# Nanobody variants against a bacterial HicB-like antitoxin

The target was a bacterial protein containing a HicB-like antitoxin domain.

Target sequence: MKLYHLTAVIWKEGKHYVSKCPELGVASFGSTPEKARAALEEAVALYVANARKLGLLKEIEPALLSEARFTASLDVAVA

Starting nanobody, numbered sequentially rather than by an antibody scheme: EVQLVESGGGLVQPGGSLRLSCAASGFNFIVHMMSWVRQAPGKGLEWVATISQKGSVTDYVDSVKGRFTISRDNAKKSLYLQMNSLRAEDTAVYYCAKDPGFSEEEFERYRGQGTLVTVSS

The predicted pose of the binder on its target:
């Protein structure tokens, strides 16, 4: 059993919350931020398990093992 | 190459039922959420339902809640929409889409050719 430290970004789209793991490009959703995060954890676990089963773990390992992660807010003016 | 093939549409009377299917290939189906989207004649795209990767989370547009059920079979790489108590306003071309389909741009890129459902007396 190996634990990976990954990122969830969550935002609202209409009545849904969308969650995304930017390291792997995996997304999920839920009716609340916590449900969207939980569904994303499930989806990421499936993604990694499937990559291992298909012999593709090396392709995603740099993203899985990265420890330098940063987030920031942007204010963008658009004409 | 992503391929999505919808089937199961047809002509049905109000109150009737249809089951739509979508066969997926060319991508890793089980790691993507899947959606149904429809387009009524002369209208824009309307999101209908989305299902998470394991099926643990589903949601529907309000107008179909309690009547439509989204499901998936990951072993068969297939997505389904069970449509019950059909109404004339459900008449549309129904599309299967990869990923959430809340954005029109992603829908247009990763959808099939659609299957026509006509609900008419």
């Amino acid at each position: 059993m190996k634990l990976y430290h990954l990122t969830a970004v969550i935002w609202k789209e209409g009545k849904h919350y969308v969650s995304k793991c930017p390291e792997l490009g995996v997304a999920s959703f839920g009716s609340t931020p916590e449900k969207a995060r939980a569904a994303l954890e499930e989806a990421v676990a499936l993604y990694v398990a499937n990559a291992r089963k298909l012999g593709l773990l090396k392709e995603i390992e740099p993203a899985l093992l990265s420890e330098a992660r940063f987030t920031a807010s942007l204010d963008v003016a658009v004409a | 190459e992503v391929q999505l093939v919808e089937s199961g549409g047809g002509l049905v009377q109000p109150g009737g039922s249809l089951r739509l299917s979508c066969a997926a290939s060319g991508f890793n189906f089980i790691v993507h959420m899947m959606s149904w989207v429809r387009q009524a004649p002369g209208k824009g795209l309307e999101w209908v339902a989305t299902i998470s990767q394991k099926g643990s989370v589903t949601d529907y547009v309000d107008s179909v809640k309690g009547r439509f059920t989204i499901s998936r079979d990951n072993a068969k790489k297939s997505l389904y929409l069970q449509m019950n108590s059909l109404r004339a306003e459900d008449t549309a071309v129904y599309y299967c889409a990869k990923d959430p389909g809340f954005s029109e741009e992603e829908f247009e890129r990763y959808r099939g050719q659609g299957t026509l459902v006509t609900v008419s007396s």

All structures and outcomes below were computed from predicted models of the interface, not measured.

## CDR3 and CDR2 along the target's strands

E106R, in the binder's CDR3, left the ranking about where it was. The glutamate had no stable partner, whereas the arginine formed a salt bridge with target E13. The added charge pair brought no evident benefit, and the starting design remained the parent sequence.

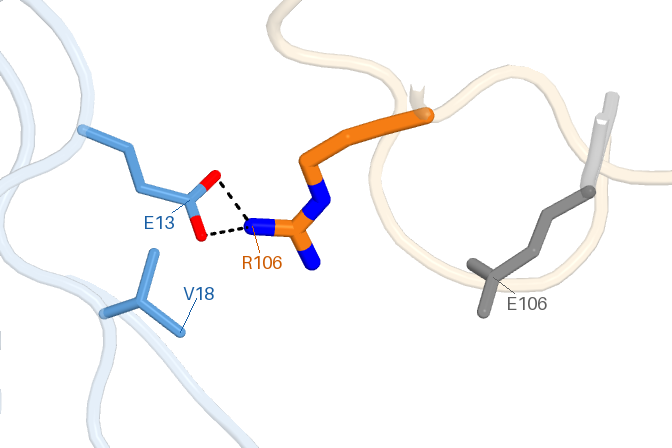
E106R near target E13 and V18, with the old side chain gray, the new one orange and target residues blue. These views use one predicted model apiece and draw its polar contacts as dashes; a bond that most other predictions lack is treated as absent in the text.

T50I/F102Q scored below the parent sequence and was dropped. Binder T50 in CDR2 had rested against target F29, and F102 in CDR3 against target E13, H16 and V18. The variant could not be placed reliably. Trading an aromatic ring for a polar amide plausibly cost packing, although the two replacements were not separated.

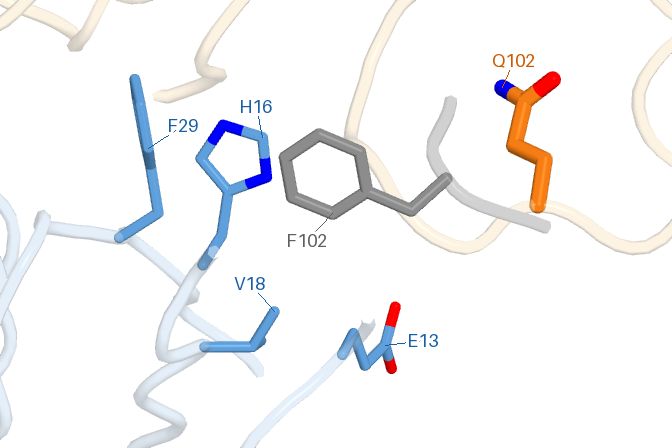
F102Q overlaid on the parent's pose, with target E13, H16, V18 and F29.

The CDR2 pair Q53Y/D59L was predicted to diminish binding. Binder Q53 had hydrogen-bonded to the backbone of target A27, while D59 had made a salt bridge with target K15 and a hydrogen bond to H16. The new pose was uncertain, but leucine could supply neither of the aspartate's polar interactions.

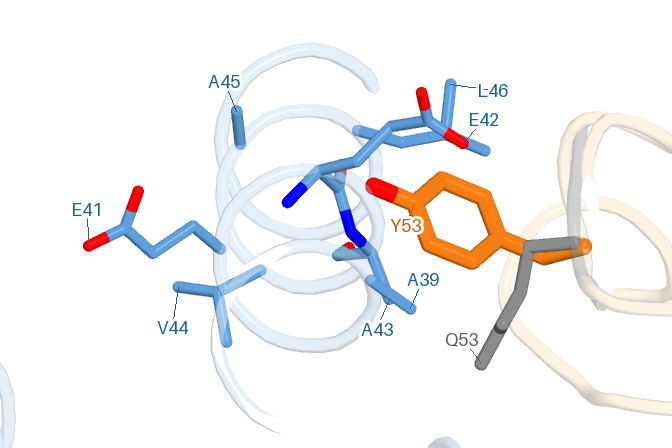
Q53Y overlaid on the parent's pose, near target A39, E42, A43 and L46.

Q53H/F102S also ranked lower. It changed both the glutamine that reached target A27 and A43 and the ring that covered target H16 and V18. Serine was probably too small to replace that ring, though no dependable pose emerged to show which change mattered.

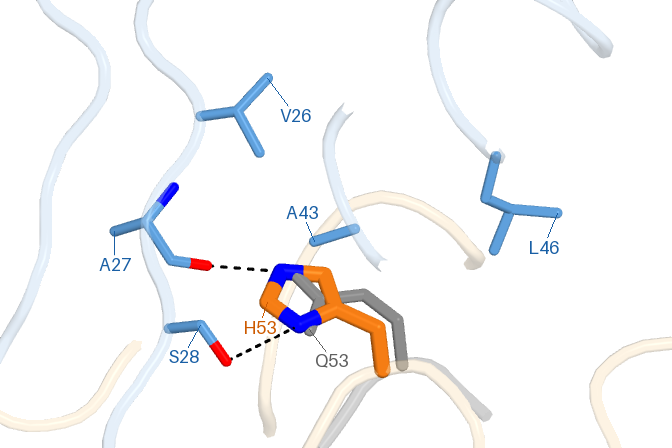
Q53H with target V26, A27, S28, A43 and L46.

S52D/S56R, in CDR2, came out behind in the prediction. Binder S52 had grazed target S28 and F29, and S56 had hydrogen-bonded to target E42. Arginine might in principle pair with that glutamate, but the variant's placement was unresolved. Larger, charged groups may have fitted poorly where the serines sat.

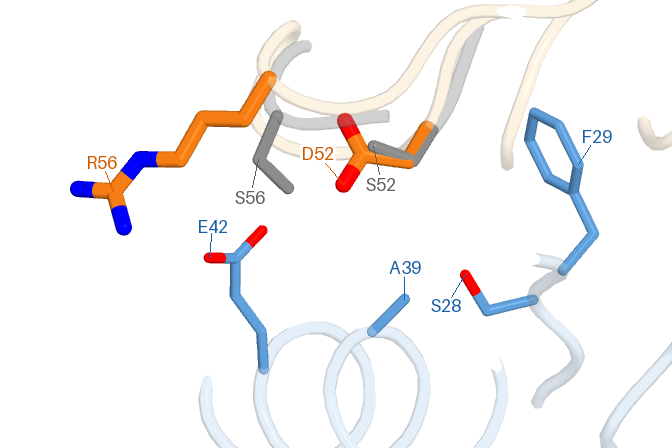
S52D/S56R overlaid on the parent's pose, with target S28, F29, A39 and E42.

## Around target F29 and the helix

T58I, in CDR2, was predicted to boost binding and became the parent sequence. Both threonine and isoleucine only brushed target F29, but binder F102 gained a backbone hydrogen bond to target E13. The local contacts did not explain the result, which may have reflected a small shift in how the nanobody sat.

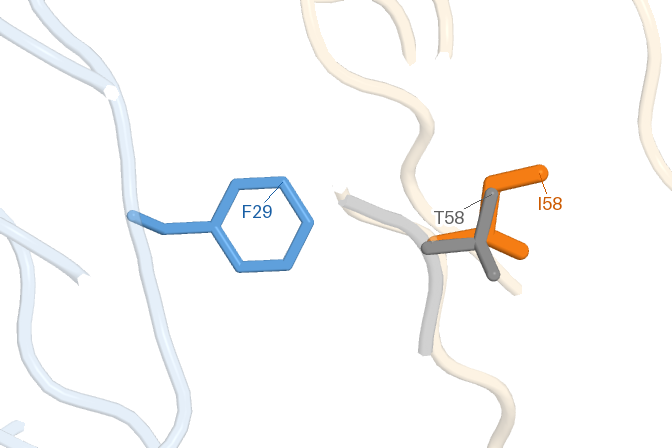
T58I beside target F29.

V31S/P100E ranked higher still, and both replacements were carried forward. In CDR1, valine had packed against L46 and Y47 of the target helix, and serine kept only Y47. In CDR3, proline had lacked a steady contact, while glutamate lightly touched target V18 and A27. The backbone bond from binder F102 to target E13 disappeared, so the contacts offered no clear reason for the gain.

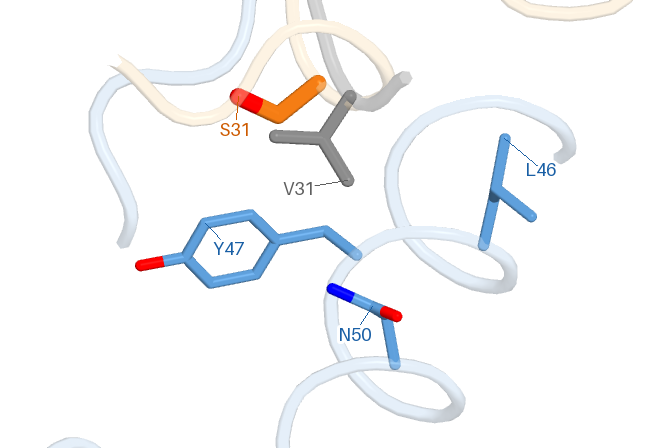
V31S with target L46, Y47 and N50.

K54A/D99T was predicted to stabilize the complex and became the next parent sequence. Alanine in CDR2 lay against target E42 as lysine had, and CDR3 position 99 had no lasting target contact in either form. Elsewhere, binder E100 gained a salt bridge with target K20 and packing against A27, and F102 recovered its backbone bond, while binder D62 lost its salt bridge with target K15. Removing the neighboring acid may have helped E100 settle, but neither replacement was tested alone.

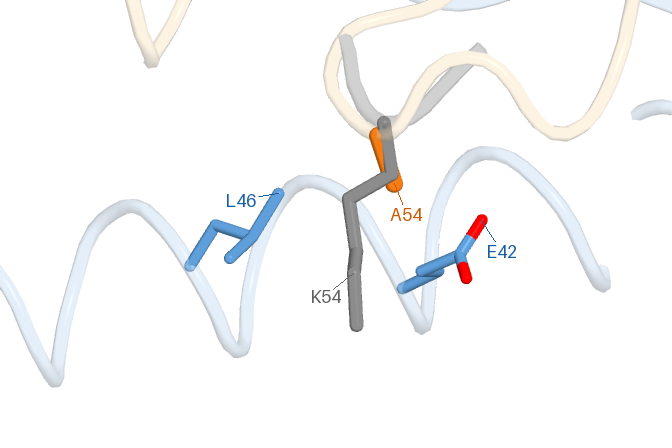
K54A with target E42 and L46.

## The CDR3 loop and its CDR2 neighbors

V57N/E100P scored below this parent sequence. Asparagine in CDR2 kept the valine's contact with target F29 and added hydrogen bonds to the backbone of F29 and K35. Proline gave up the salt bridge with target K20 and only skimmed V18 and A27. Losing the acidic side chain seemed the likelier cost, and the variant was set aside.

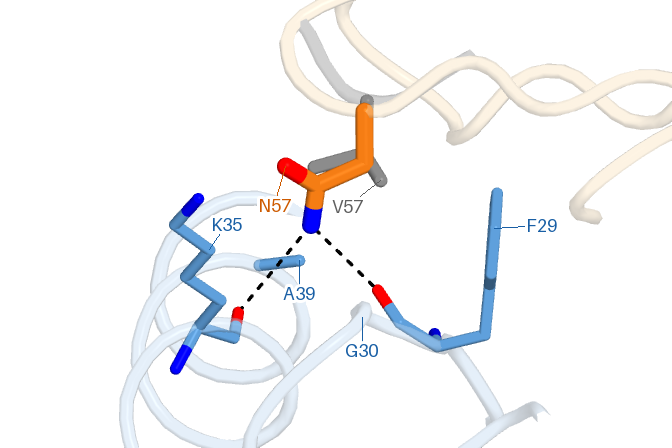
V57N with target F29, G30, K35 and A39.

G101R/F102D was predicted to destabilize the complex severely. Where glycine had scarcely met the target, arginine formed a salt bridge with E13. Aspartate kept the backbone bond to target E13 but lost the ring's packing against H16, V18 and F29, and binder E100 slipped off target A27. A new charge pair apparently could not compensate for uncovering this largely nonpolar patch.

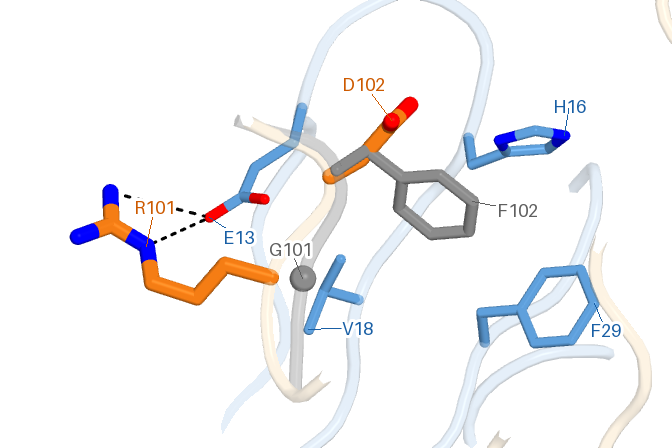
G101R/F102D with target E13, H16, V18 and F29.

S52E/G101Y ranked far lower, despite adding contacts. Tyrosine lay against target W11 and E13 and hydrogen-bonded to K20. Glutamate pressed more closely on target F29 than serine had, but brought its negative charge near target E42. That repulsion, the loss of glycine's backbone freedom in CDR3, or both could have been responsible.

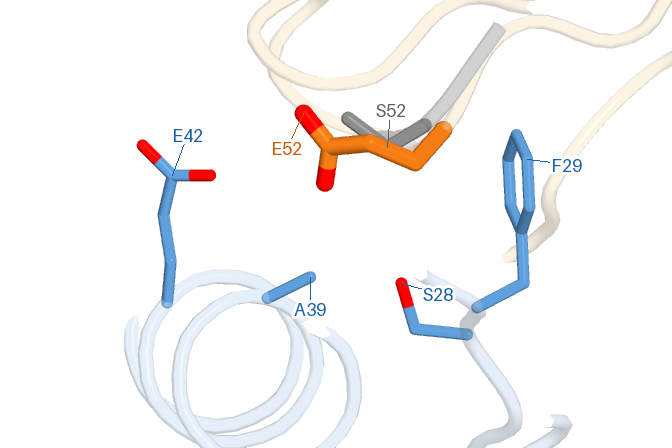
S52E with target S28, F29, A39 and E42.

## The helix-facing side and nearby loops

I30V/V57N scored level with the parent sequence and was not kept. The shorter valine in CDR1 preserved packing against target L46 and N50. Binder N57 again bonded to the backbone of target F29 and K35 without a net gain, perhaps because those bonds merely replaced ones to water. This also pointed to E100P as the liability in V57N/E100P.

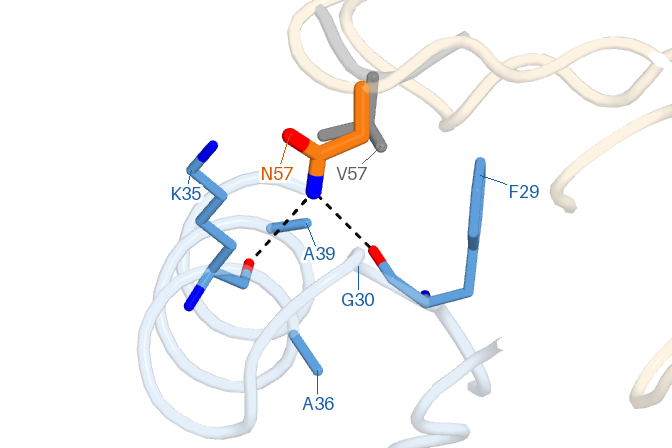
V57N with target F29, G30, K35, A36 and A39.

N28D, in CDR1, made no appreciable difference to predicted binding. Asparagine had made glancing contact with target Y47 and N50, and aspartate formed a hydrogen bond to N50. A bond at this margin of the interface seemed to be worth little, so binder N28 stayed.

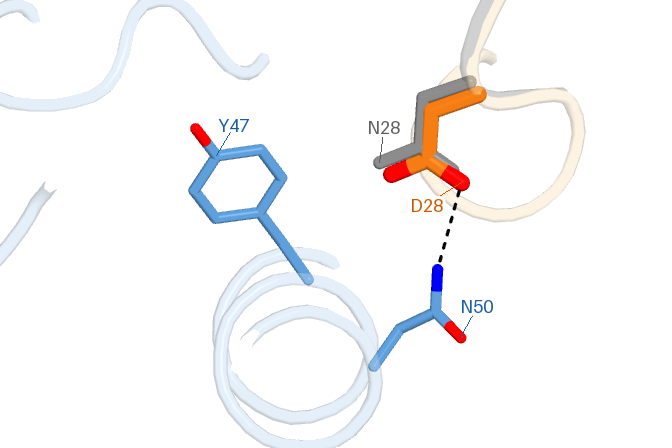
N28D with target Y47 and N50.

S31N/E100D came out about even and was not adopted. Asparagine rested on target Y47 as serine had. Aspartate, one carbon shorter than glutamate, kept the contact with target A27 but lost the salt bridge with K20. That bridge therefore appeared dispensable when an acidic residue still packed against A27.

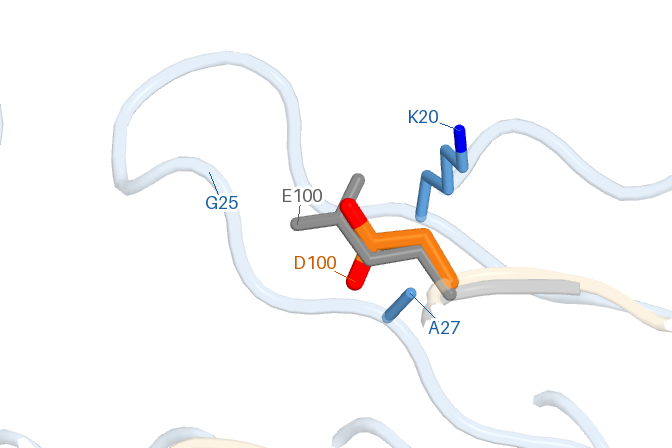
E100D with target K20, G25 and A27.

Q53M/A54D was predicted to diminish binding sharply. Methionine spread over target A43, L46 and Y47 but could not reproduce the glutamine's hydrogen bonds to target S28 and the A27 backbone. Aspartate touched target L46 and put a like charge beside E42, which lost its hydrogen bond from binder S56. Binder I30 also left target L46. Lost polar bonds and repulsion probably outweighed the new hydrophobic contact.

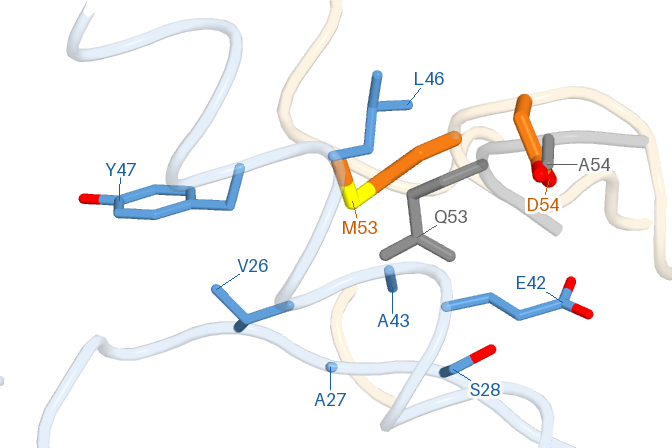
Q53M/A54D with target A27, S28, E42, A43, L46 and Y47.

## The strand surface and its rims

V57W/F102V fell far behind in the prediction. Tryptophan extended the packing at binder position 57 from target F29 to K35 and A39. Valine at 102 retained the backbone bond and touched target E13 and H16, but no longer reached V18 or F29. This fitted a need for the phenylalanine ring, though the bulky tryptophan may have contributed.

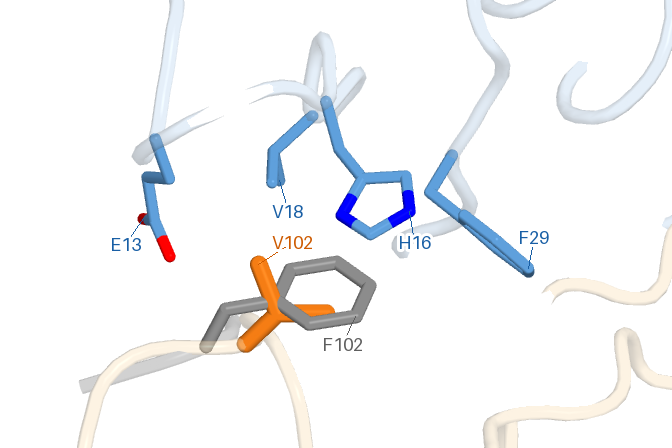
F102V with target E13, H16, V18 and F29.

N28S/T50S ranked alongside the parent sequence, which was retained. The new CDR1 serine turned a faint contact into a hydrogen bond with target N50, and the CDR2 serine lay against target F29 as threonine had. Both binder positions appeared tolerant of small polar side chains.

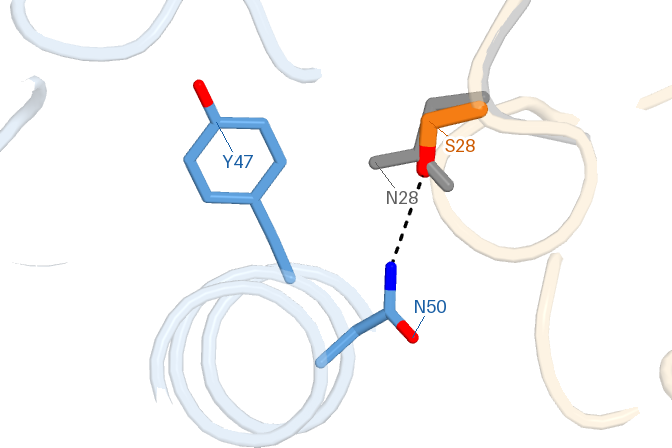
N28S with target Y47 and N50.

S52G/G101F was predicted to destabilize the complex. Glycine at binder position 52 kept only a light touch on target F29, while phenylalanine at 101 gained packing against target W11 and E13. Binder Q53 lost its hydrogen bond to target S28. Once more, a large residue at 101 added contacts in a lower-ranked variant, suggesting that the loop favored glycine, although that position was never changed alone.

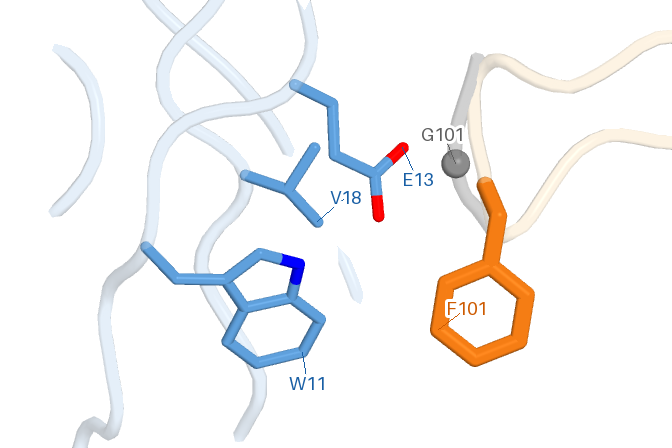
G101F with target W11, E13 and V18.

D59W, in CDR2, scored far below the parent sequence. Tryptophan lay across target K15, H16 and S31 but forfeited the salt bridge to K15 and the hydrogen bond to H16. In the binder's framework, W47 lost its packing against K15 and Y60 its backbone bond to it. The small acid seemed to hold that lysine in place for several partners.

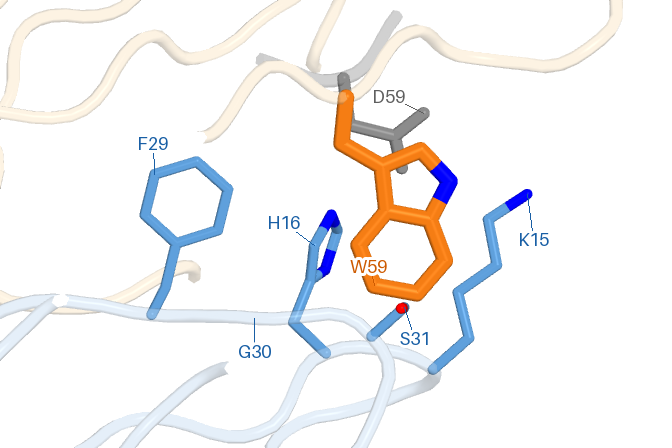
D59W with target K15, H16, F29, G30 and S31.

## The whole interface

The best design carried V31S/K54A/T58I/D99T/P100E. It ranked far higher than the start, and its interface was predicted with confidence.

Final sequence: EVQLVESGGGLVQPGGSLRLSCAASGFNFISHMMSWVRQAPGKGLEWVATISQAGSVIDYVDSVKGRFTISRDNAKKSLYLQMNSLRAEDTAVYYCAKTEGFSEEEFERYRGQGTLVTVSS

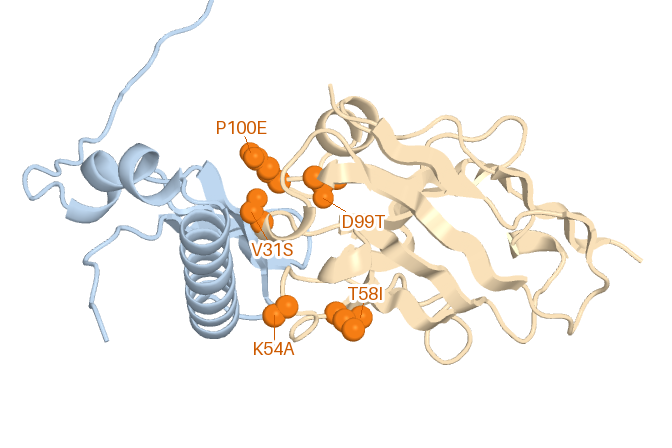
The final complex, with the target pale blue, the binder pale orange and side chains that differ from the start as orange spheres.

The predictions favored a binder with aspartate at 59 to engage target K15 and H16, phenylalanine at 102 to cover target H16, V18 and F29, and glutamine at 53 to hydrogen-bond with target A27 and S28. Of these, only D59 was tested by a single replacement. Isoleucine at 58 helped on its own, and the higher-ranked designs combined it with an acidic residue at 100 against target A27, serine at 31, alanine at 54 and threonine at 99. Binder positions 28, 30 and 50 accepted conservative changes.

The predictions argued against acidic side chains at binder positions 52 and 54, close to target E42, and against bulk in place of G101. They also disfavored trading the polar bonds at 53 and 59 for hydrophobic surface, even when the new side chain touched more of the target.